Researcher: What is the target, and where does the binder sit on it?

Modeller: It is a hotdog fold thioesterase from Flavobacteriia. The site spans strand residues, a stretch of helix and adjoining loops, and the binder is a nanobody. The structures and every effect on binding discussed here come from computation, not experiment.

Researcher: The target sequence is: METLEITYTDVGDNFMTASMPVTSKVHQPDGVLNGGATVALAESLGGAASHVFVDTSKYLVRGVEIAANHLKSVRSGHVHAKAVLLHKGRTLQLWDIKVTDDEGNLISVVKLTNILLPKS

The starting nanobody, numbered sequentially rather than by an antibody scheme, is: QVQLVESGGGLVQAGGSLRLSCAASGRTDSLKVMGWFRQAPGKERESVAAIVLLVGLTHYADSVKGRFTISRDNSKNTVYLQMNSLKPEDTAVYYCAAKNAGPGWGADDMDYWGQGTQVTVSS

In silico complex, binder last:
């Protein structure tokens, strides 16, 4: 997280946001943002959001799946991720994570599924 | 369980400042959010400010943005509300609240409550 310079920026009733600068540290060889770095941003945000929105005195949170579709290239500026809680059942949690550029264009979409395991 | 104890309330003239404190004790390692609510006579309890303890992100009611600042000291399990440029409309009982986790930031979403501290702003 520190190496990628991810910053958590906002939190609300059912969402959390973060941003990450697009610099040479996260470029692939052709000078665009590496899709793996975008997934790292989303996973970091989803992890923080899961920590905030799950009662960890009662539940363990385990990742089941993360799936990403990369839609647009970015060379510079920042990317912005917003994680919205789509579903919180008794045992499953589904996050919708949208990544946009500085102009609000959709860069990537990510779905994160967690399972909630009772501690007692 | 978790006990929340507020302090720092009192009487202040309009334009003045107060700093509220809320100390948490008990099983505090599972707390995720702490915050402040207020209730004026005849009104519903309303959210004022909240802080996500892990990452330090803050949330404010529109009526207090730019005047109030929530902060934390995780080593003391304490949150603070710095209230500047106070107005008579800020007069209320201020309650500290906390939750273990879950969606929502309203009063119904909080797991633990303090007893409240009176803030009175005279004109």

What touches what?

Modeller: In CDR1, S30 lies against target S57, and K32 hydrogen-bonds to target H51, V54 and T56. In CDR2, L54 meets the target's helix at H51, while V55 and L57 cover its strand residues Y8 to V11 and M16. In CDR3, A101 touches target V54 and D55, P103 target F53, and W105 target V11.

Researcher: Does K32D/L57Y reduce the binder's affinity for the target?

Modeller: Yes, predicted affinity decreases, and the mutant has no reliable pose. Aspartate is probably too short to reproduce K32's hydrogen bonds to the backbone of target H51 and V54, and it reverses the charge. Tyrosine also puts a ring where leucine lay against target T9, D10 and V11. Either could be responsible.

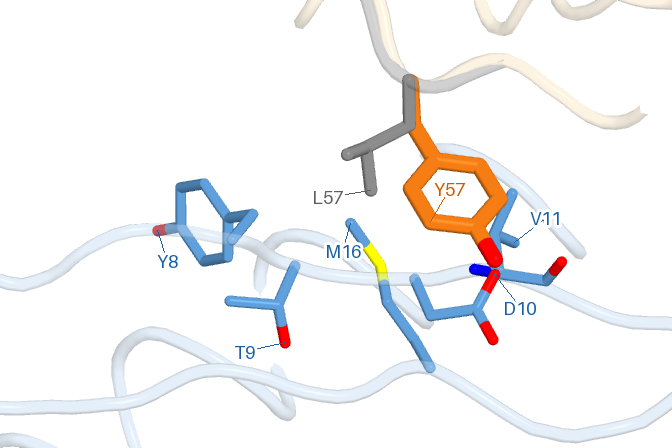
L57Y laid onto the earlier pose beside target Y8 to V11 and M16, with the old side chain gray, the new one orange and target residues blue. Throughout, dashed lines are the polar contacts of just the one model drawn; the text goes by what most predictions agree on, which may be fewer bonds.

Researcher: What happens to binding in the G104F/D108E mutant?

Modeller: It is predicted to go up, and this becomes the incumbent. In CDR3, G104 only grazed target D13, whereas phenylalanine rests against it, and binder P103 gains contact with target G12. Position 108 makes no lasting contact either way. Added surface over the target's loop is a plausible cause, though the replacements are not separated.

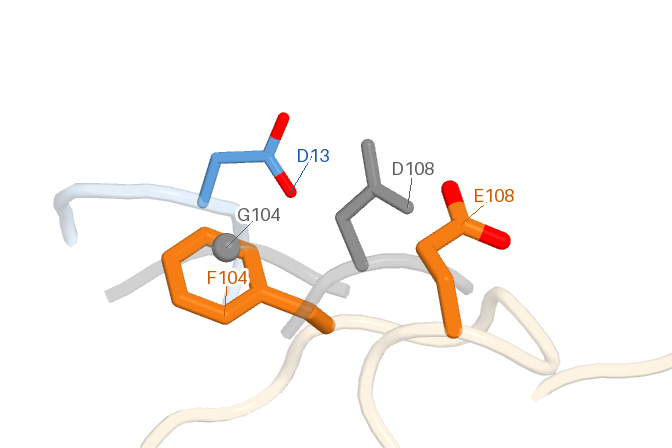
G104F and D108E, with target D13.

Researcher: How is binding affected by L54F/P103L?

Modeller: Very negatively in the prediction, with no dependable pose. Binder L54 sat against the target's helix at A48 and H51, and P103 against target V11, G12, D13 and F53. Both replacements add bulk, and losing proline also frees the CDR3 backbone, so crowding or a changed loop shape may be involved.

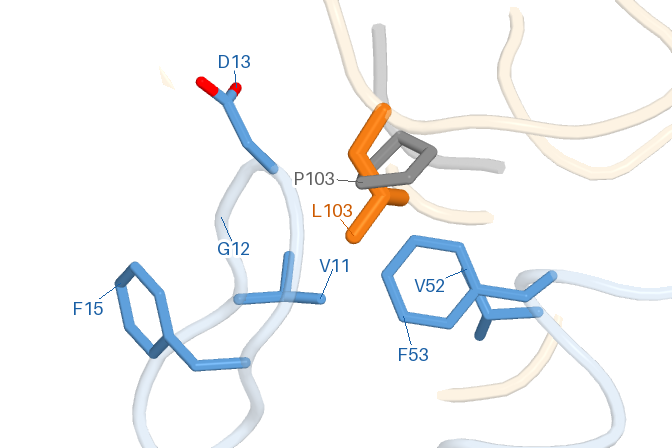
P103L, with target V11, G12, D13, F15, V52 and F53.

Researcher: Is the G102L/P103F mutant stronger or weaker?

Modeller: Weaker, as modelled. L102 keeps the glycine's backbone hydrogen bond to target V52 and adds contact with target V11, V52 and F53, while binder L54 also reaches target V52. But F103 gives up target V11, G12 and D13, touching F53 and K88 instead. The added hydrophobic bulk apparently fails to make up for proline's fit.

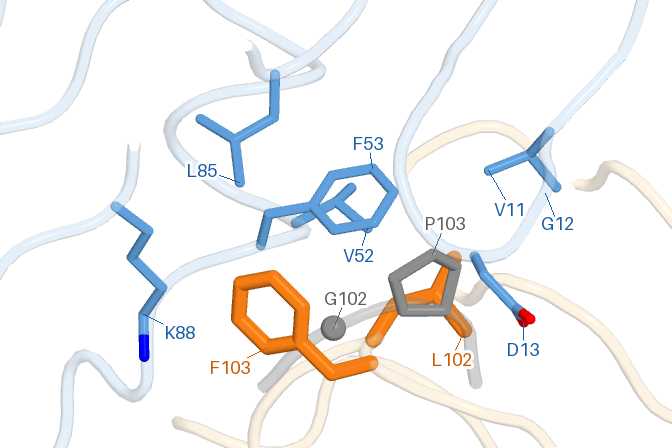
P103F and G102L, with the old binder laid onto the new pose, near target V11 to D13, V52, F53, L85 and K88.

Researcher: Does K32N/P103M make this a weaker binder?

Modeller: Yes, a far weaker one by prediction, and it cannot be placed with confidence. Asparagine can donate hydrogen bonds but lacks lysine's charge and its reach toward target H51, V54 and T56. Methionine puts a flexible chain where the proline ring met target V11 and F53. Their effects cannot be told apart.

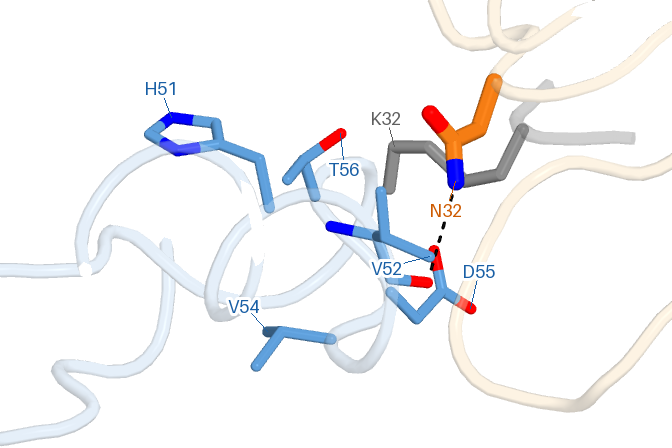
K32N, with target H51, V52, V54, D55 and T56.

Researcher: Does D29S reduce affinity?

Modeller: No, computed affinity seems steady, and the incumbent stays. Neither aspartate nor serine at this CDR1 position keeps a contact with the target, which may be why removing the charge matters so little.

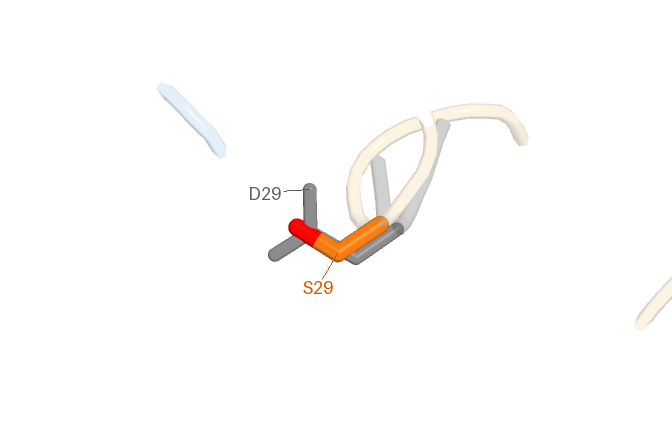
D29S, with no target residue close enough to draw.

Researcher: What happens to binding with V55F/P103Q?

Modeller: It likely drops sharply, and the prediction settles on no trustworthy pose. Binder V55 fitted against target Y8 and M16, where phenylalanine may be too large. Glutamine brings a polar amide to the greasy patch at target V11 and F53 and removes proline's rigidity. Either is a reasonable suspect.

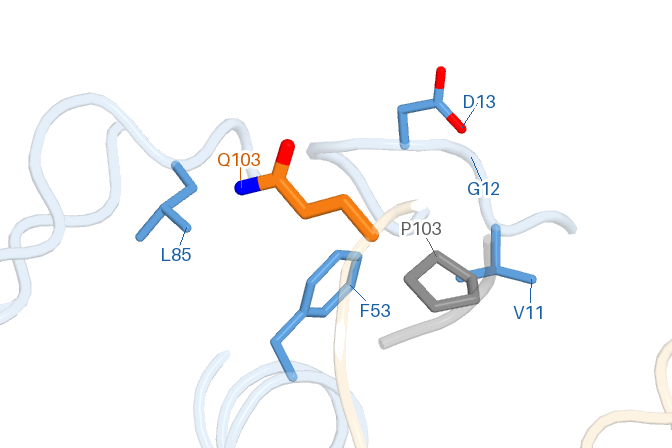
P103Q laid onto the earlier pose, with target V11, G12, D13, F53 and L85.

Researcher: How is binding affected by S30H/L54I/L57M/P103G?

Modeller: Negatively, according to the model. H30 keeps serine's contacts with target S57 and adds hydrogen bonds to T56. Binder V52, H59 and W105 also gain contacts around target V11 and G12. However, I54 loses target A48, M57 loses target Y8 and V11, and G103 only brushes the surface proline covered. I infer that the lost packing outweighs the new hydrogen bonds.

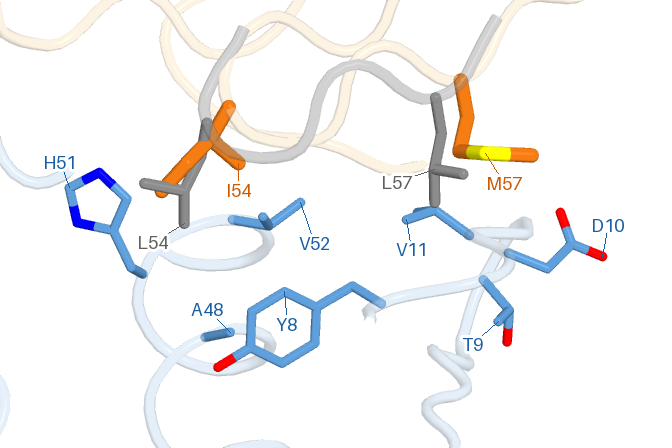
L57M and L54I, with target Y8 to V11, A48, H51 and V52.

Researcher: Stronger or weaker for V33T/G106R/A107E/D109E?

Modeller: Stronger in the prediction, and it is the new incumbent. The contacts do not explain why: none of these positions, one in CDR1 and three in CDR3, touches the target consistently before or after, and binder P103 even loses target G12. Loop shape or electrostatics might contribute, but no single replacement can take the credit.

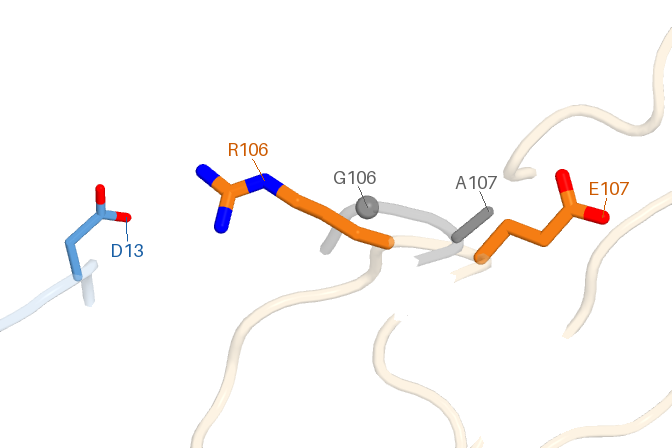
G106R and A107E, with target D13.

Researcher: Does K32T/P103L weaken the binder?

Modeller: Yes, it is predicted to be much weaker, with no well-defined pose. Threonine is short and branched, unlikely to span lysine's distance to the backbone of target H51 and V54. Leucine again displaces the proline from target V11 and F53. As before, the two losses are confounded.

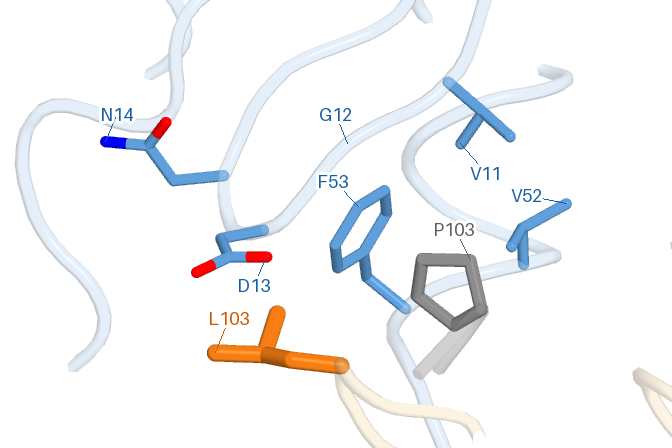
P103L laid onto the earlier pose, with target V11 to N14, V52 and F53.

Researcher: Does L57F alone reduce affinity?

Modeller: Yes, modelled affinity decreases. Binder L57 lies along the target's strand from Y8 to V11, while phenylalanine keeps only D10 and V11. With just one replacement, the loss belongs to this position. A flat ring seems to follow the strand less well than a branched aliphatic chain, despite being larger.

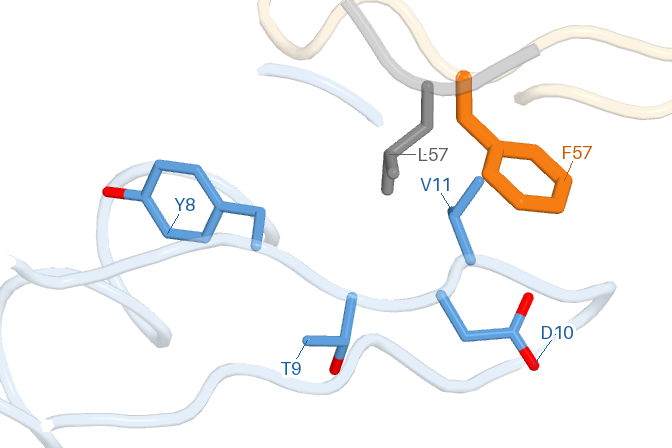
L57F, with target Y8, T9, D10 and V11.

Researcher: What happens to binding in K32T/L57Y/N100R/F104N?

Modeller: It is expected to fall a long way, and no convincing pose emerges. Four contacts are disturbed together: the lysine's hydrogen bonds, the leucine on the target's strand, N100 against target D55, and F104 against target D13. Arginine might in principle pair with D55, but without a pose nothing supports that.

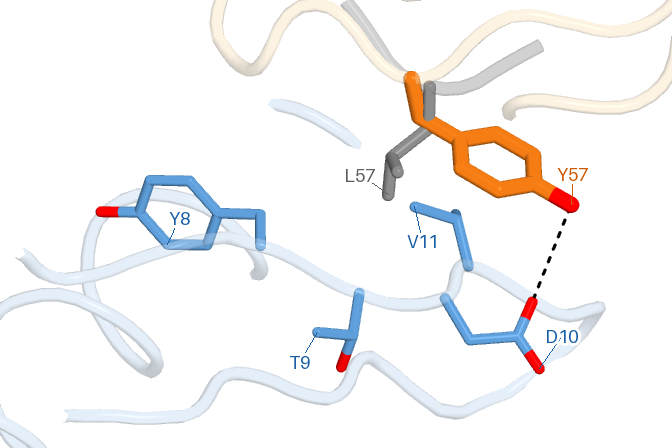
L57Y, with target Y8, T9, D10 and V11.

Researcher: How is binding affected by W105L?

Modeller: Positively, by prediction, so this becomes the incumbent. Although binder W105 touched target V11 in the starting design, it has no persistent contact by this stage, and neither does leucine. Its neighbor F104 gains contact with target G12. The benefit may be indirect, with a smaller side chain letting CDR3 settle closer.

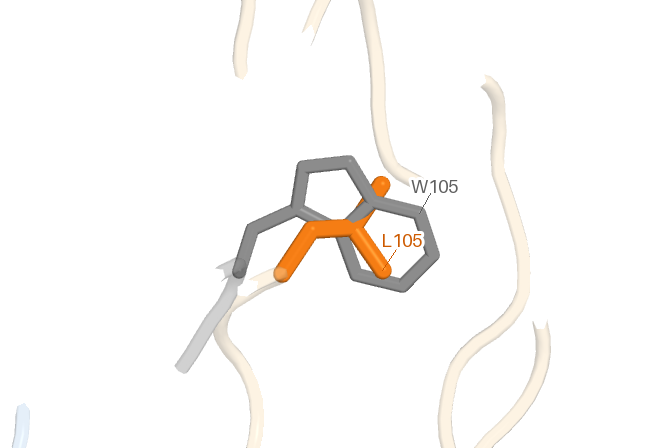
W105L, with no target residue close enough to draw.

Researcher: Is S30G/L54F/L57V/P103A stronger or weaker?

Modeller: Weaker, as computed. G30 loses target S57, V57 in the binder loses target Y8 and T9, and A103 keeps target V11 but loses F53. F54 still meets target A48 and H51, so a ring can be accommodated there. Binder H59 gains a hydrogen bond to the backbone of target V11, which apparently does not offset three shrunken side chains.

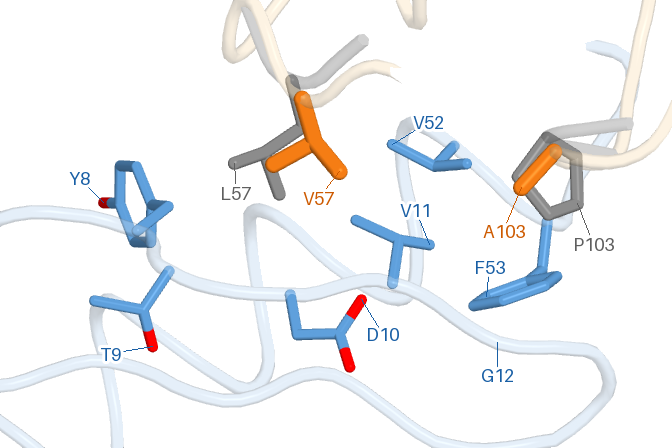
L57V and P103A, with target Y8 to G12, V52 and F53.

Researcher: Does D29I/S30A/N100A/G102E make a weaker binder?

Modeller: Yes, far weaker in the model, with its placement left uncertain. Binder D29 only skimmed target T56, but S30 and N100 rested on target S57 and D55, and G102 hydrogen-bonded to the backbone of target V52. Leucine at 102 kept that bond earlier, so glycine is not required for it. A charge beside that hydrophobic patch may be the trouble, though the other replacements could contribute.

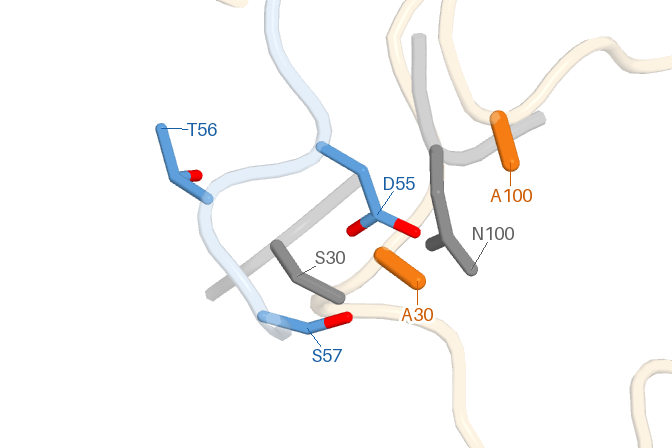
N100A and S30A, with target D55, T56 and S57.

Researcher: Does L54K/R106Q reduce affinity?

Modeller: Yes, predicted affinity goes down. K54 keeps target H51 but loses A48, trading a hydrophobic tip for a charged one beside the helix. In the incumbent, binder R106 now forms a salt bridge with target D13, and neutral glutamine makes no lasting contact. Both losses could matter.

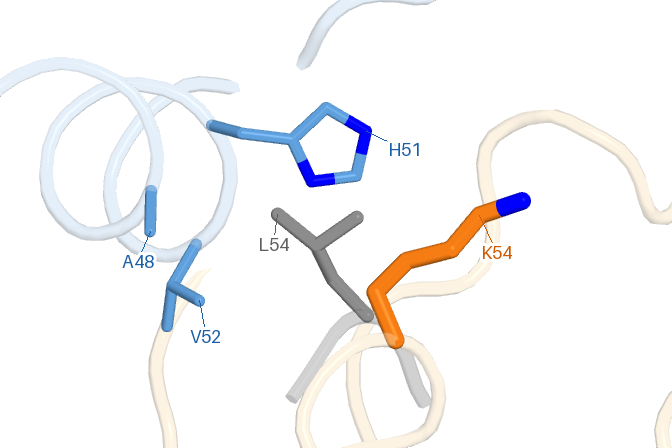
L54K, with target A48, H51 and V52.

Researcher: What happens to binding with D29Y/L57I/A101L/F104I?

Modeller: It likely stays put, so the incumbent is kept. I57 covers target Y8 to V11 as leucine did, I104 still meets target G12 and D13, and Y29 hardly touches the target. L101 trades target D55 for F53, and binder N100 also loses D55, while binder H59 and P103 gain contacts with target V11 and V52 respectively. The replacements may be individually mild, or may cancel out.

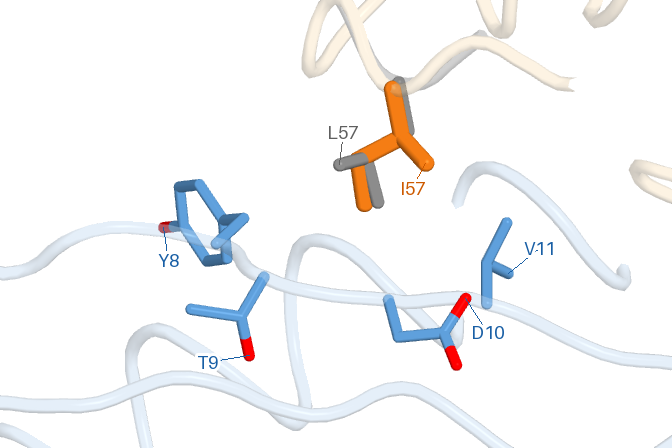
L57I, with target Y8, T9, D10 and V11.

Researcher: Which design comes out best overall?

Modeller: The one carrying V33T/G104F/W105L/G106R/A107E/D108E/D109E. It is predicted to bind far better than the start, with a confidently modelled interface. Its sequence is: QVQLVESGGGLVQAGGSLRLSCAASGRTDSLKTMGWFRQAPGKERESVAAIVLLVGLTHYADSVKGRFTISRDNSKNTVYLQMNSLKPEDTAVYYCAAKNAGPFLREEEMDYWGQGTQVTVSS

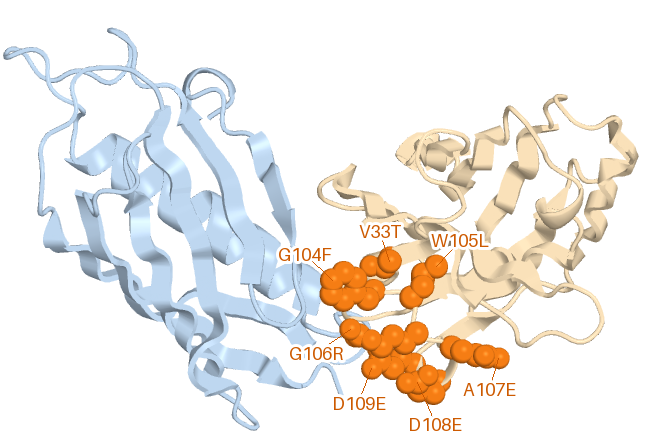
The final complex, with the target pale blue, the binder pale orange and side chains that differ from the start as orange spheres.

Researcher: What does this target want from a binder?

Modeller: The predictions favor keeping the original core. Binder K32 supplies a long, positive hydrogen-bond donor for target H51, V54 and T56, and P103 a compact, rigid ring against target V11 and F53. Every mutant changing either fares worse, although always with other replacements present. Position 57 suits leucine, or perhaps isoleucine, along the target's strand. Binder L54 and V55 provide aliphatic packing on the target's helix and on its Y8 and M16, while G102 pairs with the backbone of target V52.

Around target G12 and D13, the predictions favor a hydrophobic side chain at binder 104, arginine at 106 for the salt bridge, and leucine over tryptophan at 105. Position 29 appears tolerant. They argue against rings at 57, shorter side chains at 32, giving up the proline and, more tentatively, charges at 54 or 102.